Minibinder variants against a winged helix-turn-helix transcriptional regulator

The target was a winged helix-turn-helix transcriptional regulator from Bacilli.

Target sequence: MDSIDEQILKLLTEDSRLTHKEIGKAVHMSGQAVGVRINQMISKGIIEKYTIKQSFDDTQFIRLFLNGPYFKNIKDLSVQFKEIEDVYQTSGQACLIIISHFSNQRLKIFLCELSKYCRFTVEAKLN

Starting binder sequence: SDLLEYLREAKKQLYKQKGSKNIYVMQMFSIINALQHRVEPSEELENLHDYLMRLLDRVIDSDDDDEIRELVYELISASIEFLEEQQQ

Modelled complex:
Amino acid sequence: MDSIDEQILKLLTEDSRLTHKEIGKAVHMSGQAVGVRINQMISKGIIEKYTIKQSFDDTQFIRLFLNGPYFKNIKDLSVQFKEIEDVYQTSGQACLIIISHFSNQRLKIFLCELSKYCRFTVEAKLN
Amino acid sequence: SDLLEYLREAKKQLYKQKGSKNIYVMQMFSIINALQHRVEPSEELENLHDYLMRLLDRVIDSDDDDEIRELVYELISASIEFLEEQQQ
């Protein structure tokens, strides 16, 4: 990946609705040449997918500390809740990190079930 | 223990700075969970857990900042008292 590809990624990261022609003006190439580079980055897995950044009223970071073999139970529980955006396995003291968007009432339901399997801490996103 | 030291500091800071309801709710969940998993099971712990969950329910349902801070203070104080009795 060269410096032109990095510039294209930066522009798309800031505004993914930019046309290939608009990007081409910024990086001094044709829209067609931009399109070829973007397709190559998709093919190589450098660009995984186009998506939106959704705004949420609430965001939680839940750190899970497991003392037993409960990974499957936690994964099975997590798929039942639409508010859960992502579950990450991590190398630090926490074993899993959940990113979620629960209301307080829905958070209570989830955390009451989660408490059966592990210790956790819950942090709010302040921004 | 780390939990008892954390609770004592949180109690000290509670009235020095105003937090938001969401921060308090998250803090209360973390404390309740820590007690459940870091303390030996007992009838006394089950009674404390039920009591703390009722305080949390009142915070979730409240829009009164003074009531919320009093409920958080009570949760922290009850947790400290319980942990200090465990050490005796």
């Amino acid at each position: 990946m060269d410096s032109i590809d990095e510039q294209i990624l930066k522009l798309l990261t800031e505004d993914s609705r930019l046309t290939h022609k608009e990007i081409g003006k910024a990086v001094h190439m044709s829209g067609q040449a931009v399109g070829v580079r973007i397709n190559q980055m998709i093919s190589k897995g450098i660009i995984e997918k186009y998506t939106i950044k959704q705004s949420f009223d609430d965001t939680q970071f839940i750190r899970l500390f497991l003392n037993g073999p409960y990974f499957k139970n936690i994964k099975d529980l997590s798929v039942q809740f639409k508010e859960i955006e992502d579950v990450y396995q991590t190398s630090g003291q926490a074993c899993l990190i959940i990113i979620s968007h629960f209301s307080n009432q829905r958070l209570k339901i989830f955390l009451c079930e989660l408490s059966k399997y592990c210790r956790f801490t819950v942090e709010a996103k302040l921004n | 223990s780390d939990l008892l030291e954390y609770l004592r500091e949180a109690k000290k800071q509670l009235y020095k700075q105003k937090g938001s309801k969401n921060i308090y709710v998250m803090q209360m969940f973390s404390i309740i969970n820590a007690l459940q998993h870091r303390v030996e099971p007992s009838e006394e712990l089950e009674n404390l857990h039920d009591y703390l969950m009722r305080l949390l329910d009142r915070v979730i349902d409240s829009d009164d900042d003074d009531e919320i801070r009093e409920l958080v203070y009570e949760l922290i104080s009850a947790s400290i008292e319980f942990l200090e009795e465990q050490q005796q």

Every structure and every effect on binding described here was predicted by computation, not measured.

The first step made two changes in the binder's second helix, N33L and H37V, and was predicted to diminish binding greatly. Binder Asn33 had hydrogen-bonded to target Ser115 and the backbone of Cys118 and Phe120, and binder His37 to the backbone of target Ser115 and Cys118. Leucine and valine side chains cannot make such bonds, which may be why the variant could not be placed reliably on the target. The starting design remained the current lead.

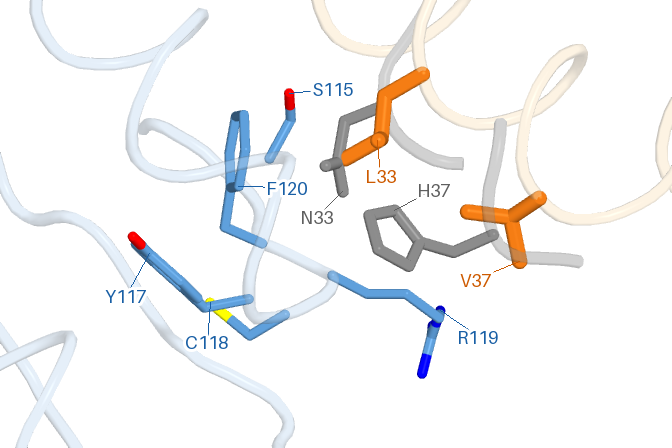
N33L and H37V near target Ser115, Cys118, Arg119 and Phe120, with old side chains in gray, new ones in orange and target residues in blue. Each close-up shows one of several predicted models, with close polar atoms joined by dashes; the description keeps to bonds found in a majority of the models.

The next step, S30N in the same helix, was expected to enhance affinity substantially. Binder Ser30 had hydrogen-bonded to the backbone of Val122, in a target strand. Asparagine kept that bond and also rested against target Thr121 and Val122, so the longer polar side chain probably fitted the strand more closely. S30N was carried forward.

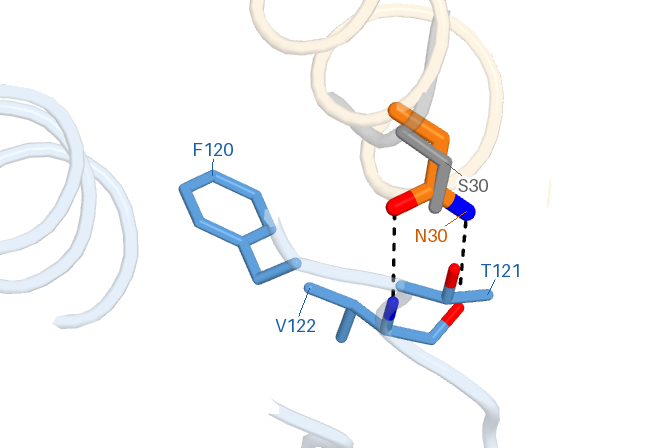
S30N beside target Phe120, Thr121 and Val122.

With D57A, in the third helix, the binder underperformed the current lead in silico. Binder Asp57 had formed a salt bridge with target Lys108, which the small, uncharged alanine hardly reached. A new contact between binder Ile23 and target Leu126 apparently did not compensate, and Asp57 was retained.

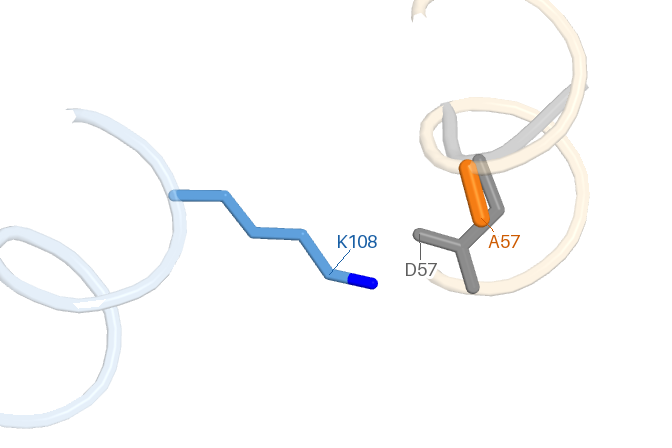
D57A beside target Lys108.

Combining N30M with I60Q was expected to reduce affinity sharply, and no dependable bound structure emerged. Methionine lacks the amide with which binder Asn30 bonded to the backbone of target Val122. Glutamine put a polar group where binder Ile60, in the third helix, had lain against target Asn104, Gln105 and Lys108. Either change could have been responsible, and neither was kept.

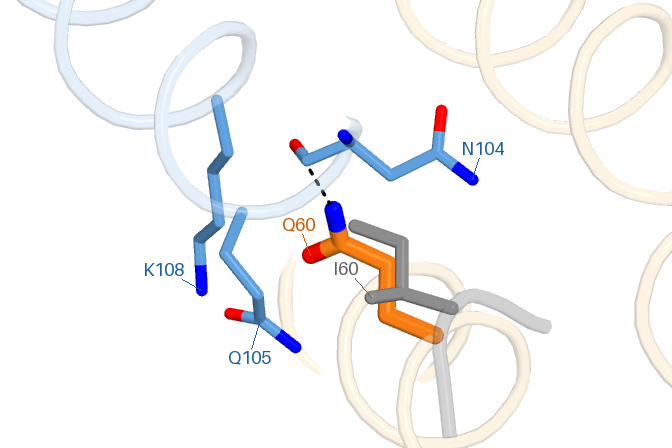
I60Q beside target Asn104, Gln105 and Lys108.

The pair I23V and M26L, in the second helix, left predicted binding about the same. Binder Ile23 had only grazed target Ala124 and Leu126, and valine still grazed Leu126. Leucine preserved the packing of binder Met26 against target Val122, Glu123 and Ala124, though not against Gln60. This surface seemed to tolerate similar hydrophobic side chains, but the current lead stood.

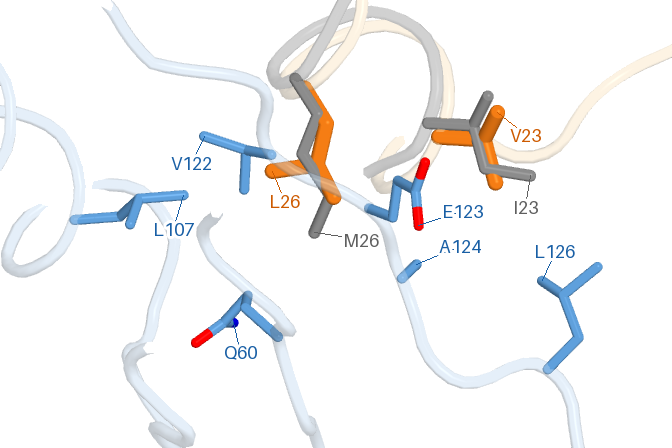
M26L and I23V near target Gln60, Val122, Glu123, Ala124 and Leu126.

A step comprising M26S, F29W, H37V and I60Y underperformed by a wide margin in silico and gave no reliable placement. In the binder, it shortened Met26, removed the hydrogen-bonding ring of His37, and enlarged both Phe29 and Ile60, which had lain along the target helix bearing Lys108. Lost contacts and crowding were both plausible causes. The set was dropped.

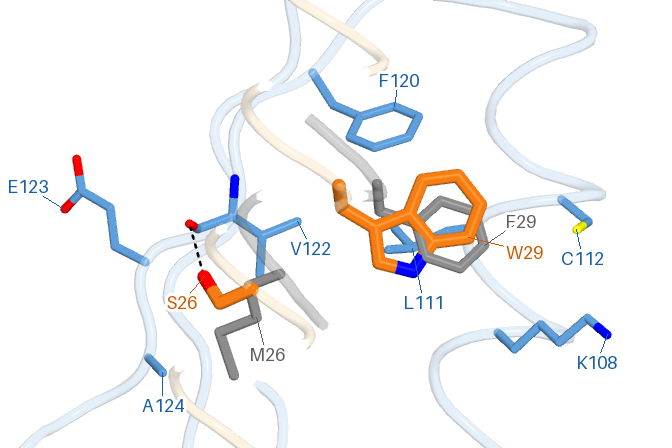
F29W and M26S near target Lys108, Leu111, Cys112, Val122 and Ala124.

Together, M26W, N30L, D57Y and I60N were predicted to diminish binding severely. The new contacts were uncertain, but the changes removed the side chains that had bonded to the target's Val122 backbone and paired with its Lys108. They also put a bulky ring at binder position 26 and a polar amide at position 60. No single cause could be separated out, and the current lead was unchanged.

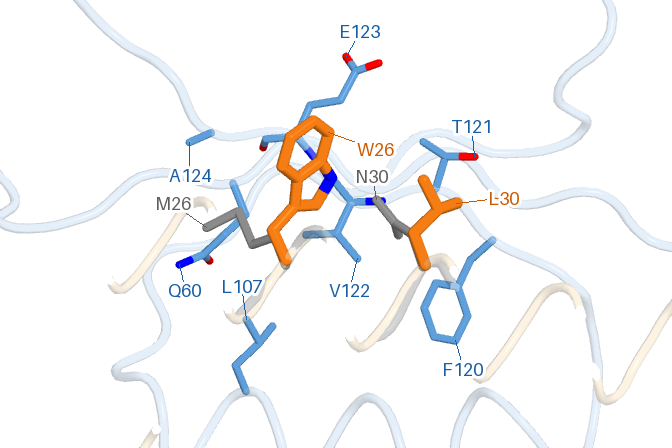
M26W and N30L, laid onto the earlier design's pose, near target Gln60, Thr121, Val122 and Ala124.

The variant with N22S, F29Y, H37N and D57E was expected to have greatly reduced affinity and was set aside. Binder Asn22 had hydrogen-bonded to target Asp58 and Asn104, while binder Phe29 had sat against target Lys108, Leu111 and Cys112. The changes were chemically modest, and without a trustworthy model of the complex the contacts did not explain so large an effect.

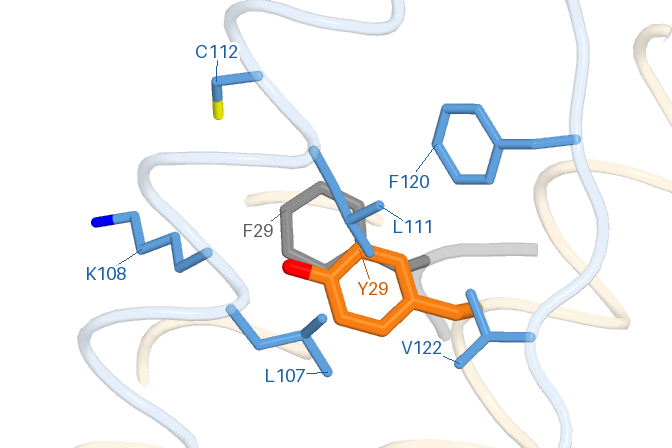
F29Y among target Leu107, Lys108, Leu111, Cys112 and Phe120.

Next came N22V, M26V, F29K and N33H, which strongly underperformed in silico and yielded no convincing complex. Lysine brought a positive charge to a position that had faced the target's hydrophobic Leu111 and positive Lys108. Histidine may also have been unable to reproduce the hydrogen bonds of binder Asn33. None of these changes was carried forward.

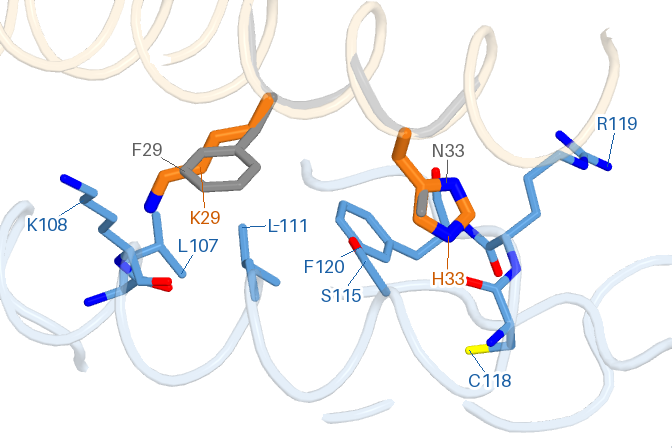
N33H and F29K, laid onto the earlier design's pose, near target Lys108, Leu111, Ser115, Cys118 and Phe120.

The step pairing F29L with M53W was predicted to boost binding. Where binder Phe29 had contacted target Lys108, Leu111 and Cys112, leucine settled against Leu107 and Leu111. In the third helix, binder Met53 had only brushed target Lys108 and Cys112, and tryptophan packed against both. Binder Met26 also gained contact with target Leu107, and binder Leu56 with target Lys108, while binder Arg38 lost its packing against target Arg119. The pair may have improved the hydrophobic fit around the target helix, and both changes entered the current lead.

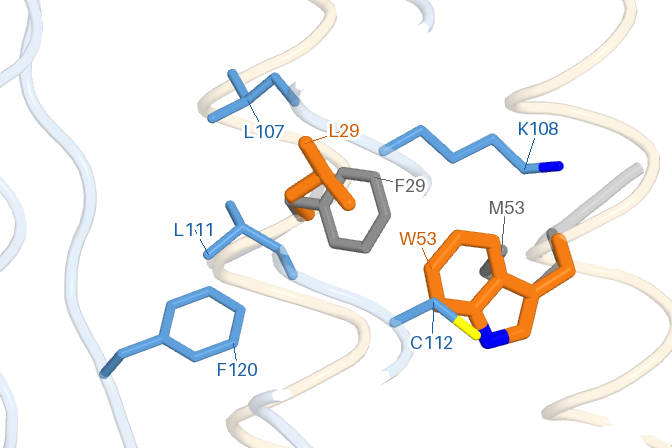
F29L and M53W near target Leu107, Lys108, Leu111 and Cys112.

Introducing N30W and N33E was expected to reduce affinity greatly, and the binder's position on the target became uncertain. Both binder asparagines had bonded to the target backbone. Tryptophan may have been too large to lie along the strand, and charged glutamate cannot donate hydrogen bonds as an amide does. The asparagines stayed.

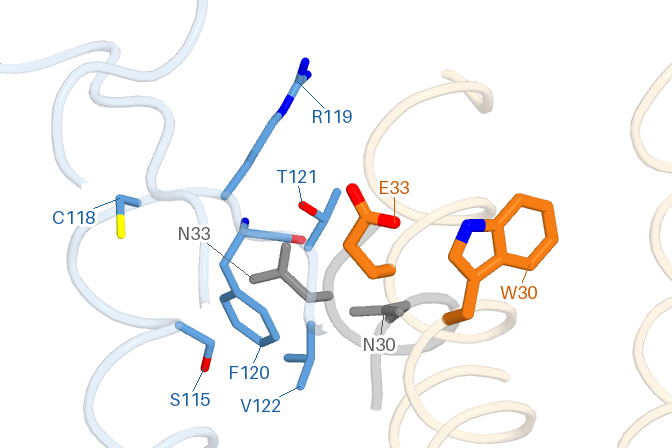
N33E and N30W near target Ser115 and the stretch from Cys118 to Val122.

With V25T and L29V, the binder fell far short of the current lead in silico. Binder Thr25 contacted target Asn104, as valine had. Binder Val29 kept contact with target Leu111 but exchanged Leu107 for Phe120, and binder Gln36 gained packing and a hydrogen bond with target Ser115. The shorter, beta-branched valine may have suited the helix and its hydrophobic patch less well than leucine, though the contacts did not fully explain the size of the drop. Both changes were discarded.

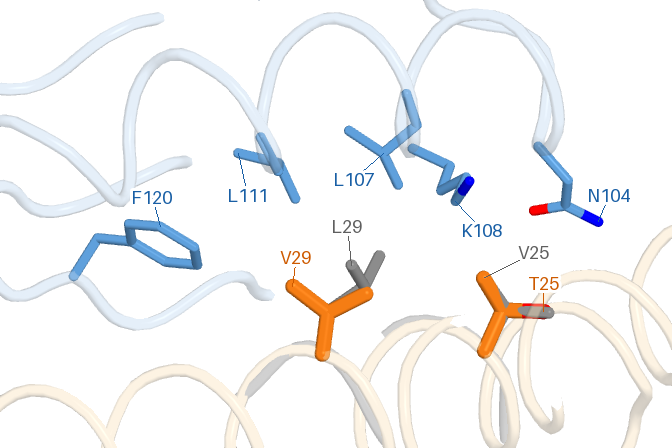
L29V and V25T near target Asn104, Leu107, Leu111 and Phe120.

The changes N22Y and N33Y were predicted to diminish binding drastically, leaving no well-defined complex. Large aromatic rings replaced the compact amides of binder Asn22, which had bonded to target Asp58 and Asn104, and binder Asn33, which had bonded to target Ser115 and the nearby backbone. The result fitted a need for asparagine at position 33 without isolating it, and the current lead was retained.

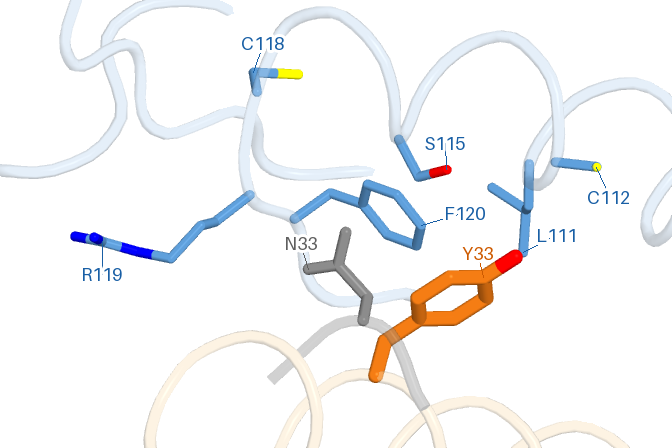
N33Y near target Ser115, Cys118, Arg119 and Phe120.

On its own, Y73L in the fourth helix made no appreciable difference to predicted affinity. Neither side chain had a lasting contact with the target, although binder Arg38 regained its packing against target Arg119. The change was not adopted at this step.

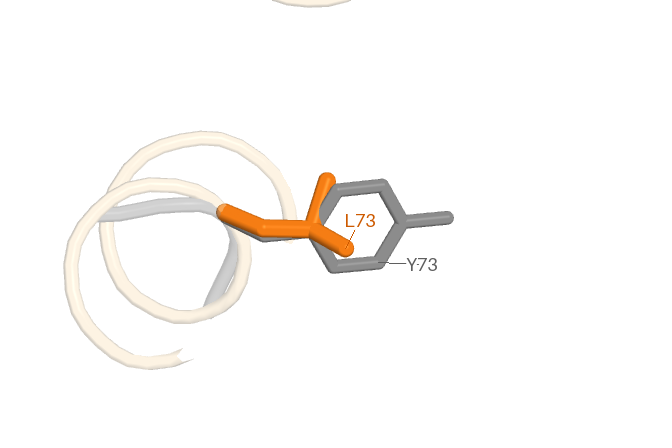
Y73L, with no target residue close enough to be drawn.

A step combining N22S, W53M, Y73L and E85K outperformed the current lead in silico. Binder Ser22 gave up the hydrogen bonds to target Asp58 and Asn104 and only skimmed the latter. The restored binder Met53 packed against target Lys108 and Cys112, as tryptophan had, while positions 73 and 85 in the fourth helix made no persistent target contact. Elsewhere, binder Leu29 gained packing against target Lys108, binder Gln36 a hydrogen bond to target Ser115, and binder Arg38 packing against target Arg119. A small resettling of the interface may have helped, but no one change could be credited. All four were carried forward.

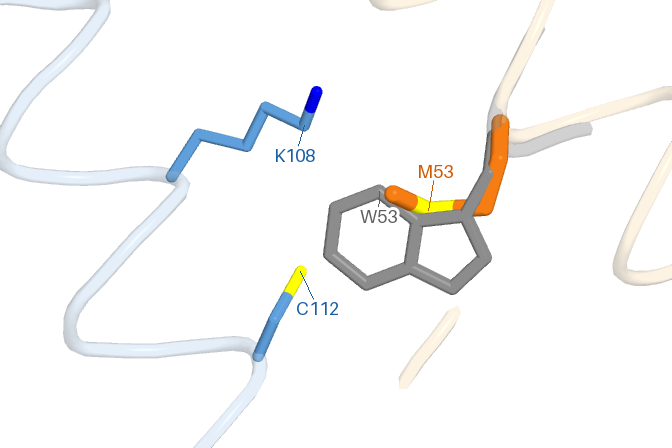
W53M beside target Lys108 and Cys112.

The single change L29Y was expected to reduce affinity steeply. Binder Leu29 had nestled against target Leu107, Lys108 and Leu111, whereas tyrosine traded Leu107 for Cys112. Binder Met53 lost contact with target Cys112, binder Leu56 with target Lys108, and binder Gln36 lost its bond to target Ser115, although binder Ile23 gained contact with target Leu126. The larger, hydroxyl-bearing ring probably disturbed the surrounding fit, and leucine was kept.

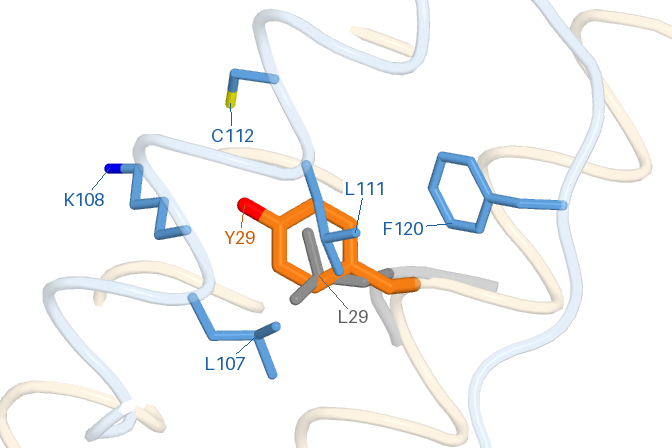
L29Y among target Leu107, Lys108, Leu111, Cys112 and Phe120.

The reversal S22N performed about as well as the current lead in silico. Binder Ser22 had only lightly touched target Asn104, and asparagine restored the hydrogen bonds to target Asp58 and Asn104. Those bonds seemed to add little, perhaps because water could satisfy the same groups. Ser22 remained.

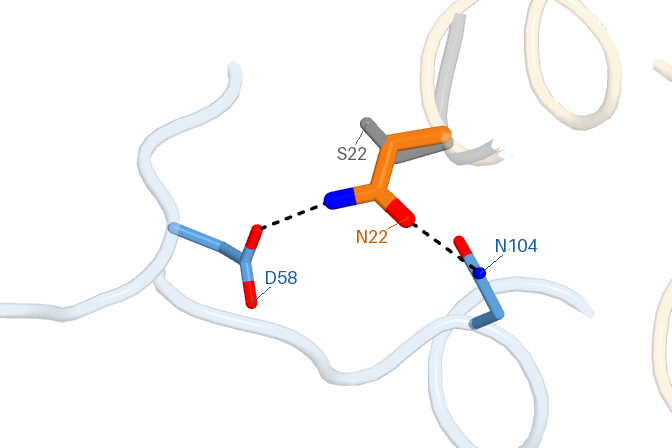
S22N beside target Asp58 and Asn104.

The combination of I23K, N30S, Q36N and I60D was predicted to diminish binding greatly and produced no credible bound arrangement. It undid the earlier S30N change, shortened binder Gln36, which had reached target Ser115, and put charges in place of binder Ile23 and Ile60. Lost packing against target Thr121, Val122 and the helix around Gln105 may have contributed. These changes were not kept.

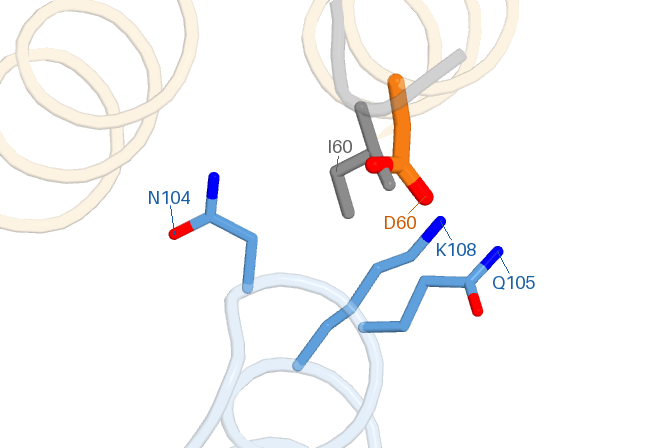
I60D beside target Asn104, Gln105 and Lys108.

The best design overall differed from the start by N22S, F29L, S30N, Y73L and E85K. It far outperformed the starting design in silico, and its interface was predicted with confidence.

Final binder sequence: SDLLEYLREAKKQLYKQKGSKSIYVMQMLNIINALQHRVEPSEELENLHDYLMRLLDRVIDSDDDDEIRELVLELISASIEFLEKQQQ

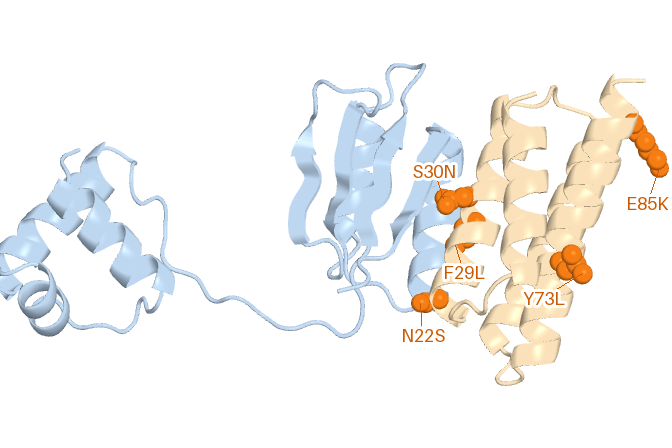
The whole final complex, with the target in pale blue, the binder in pale orange and side chains that differ from the start as orange spheres.

Along the target stretch from Ser115 to Val122, the predictions favored polar side chains able to hydrogen-bond to backbone, supplied by binder Asn30, Asn33 and His37, with Gln36 also reaching target Ser115. The evidence was most direct for Asn30. Every variant replacing Asn33 or His37 fared far worse in silico, but each carried other changes too.

Around the target helix from Asn104 to Cys112, the predictions favored hydrophobic packing from binder Val25, Leu29, Met53, Leu56 and Ile60, with Met26 spanning to the neighboring target strand and acidic Asp57 pairing with target Lys108. They argued against tyrosine at binder position 29 and against removing the charge at 57. Less certainly, because the changes came in groups, they disfavored valine, tryptophan or lysine at 29, hydrophobic side chains at 30, and polar or charged ones at 60. Conservative changes at binder positions 22, 23 and 26, and leucine at 73 away from the interface, left predicted binding much the same.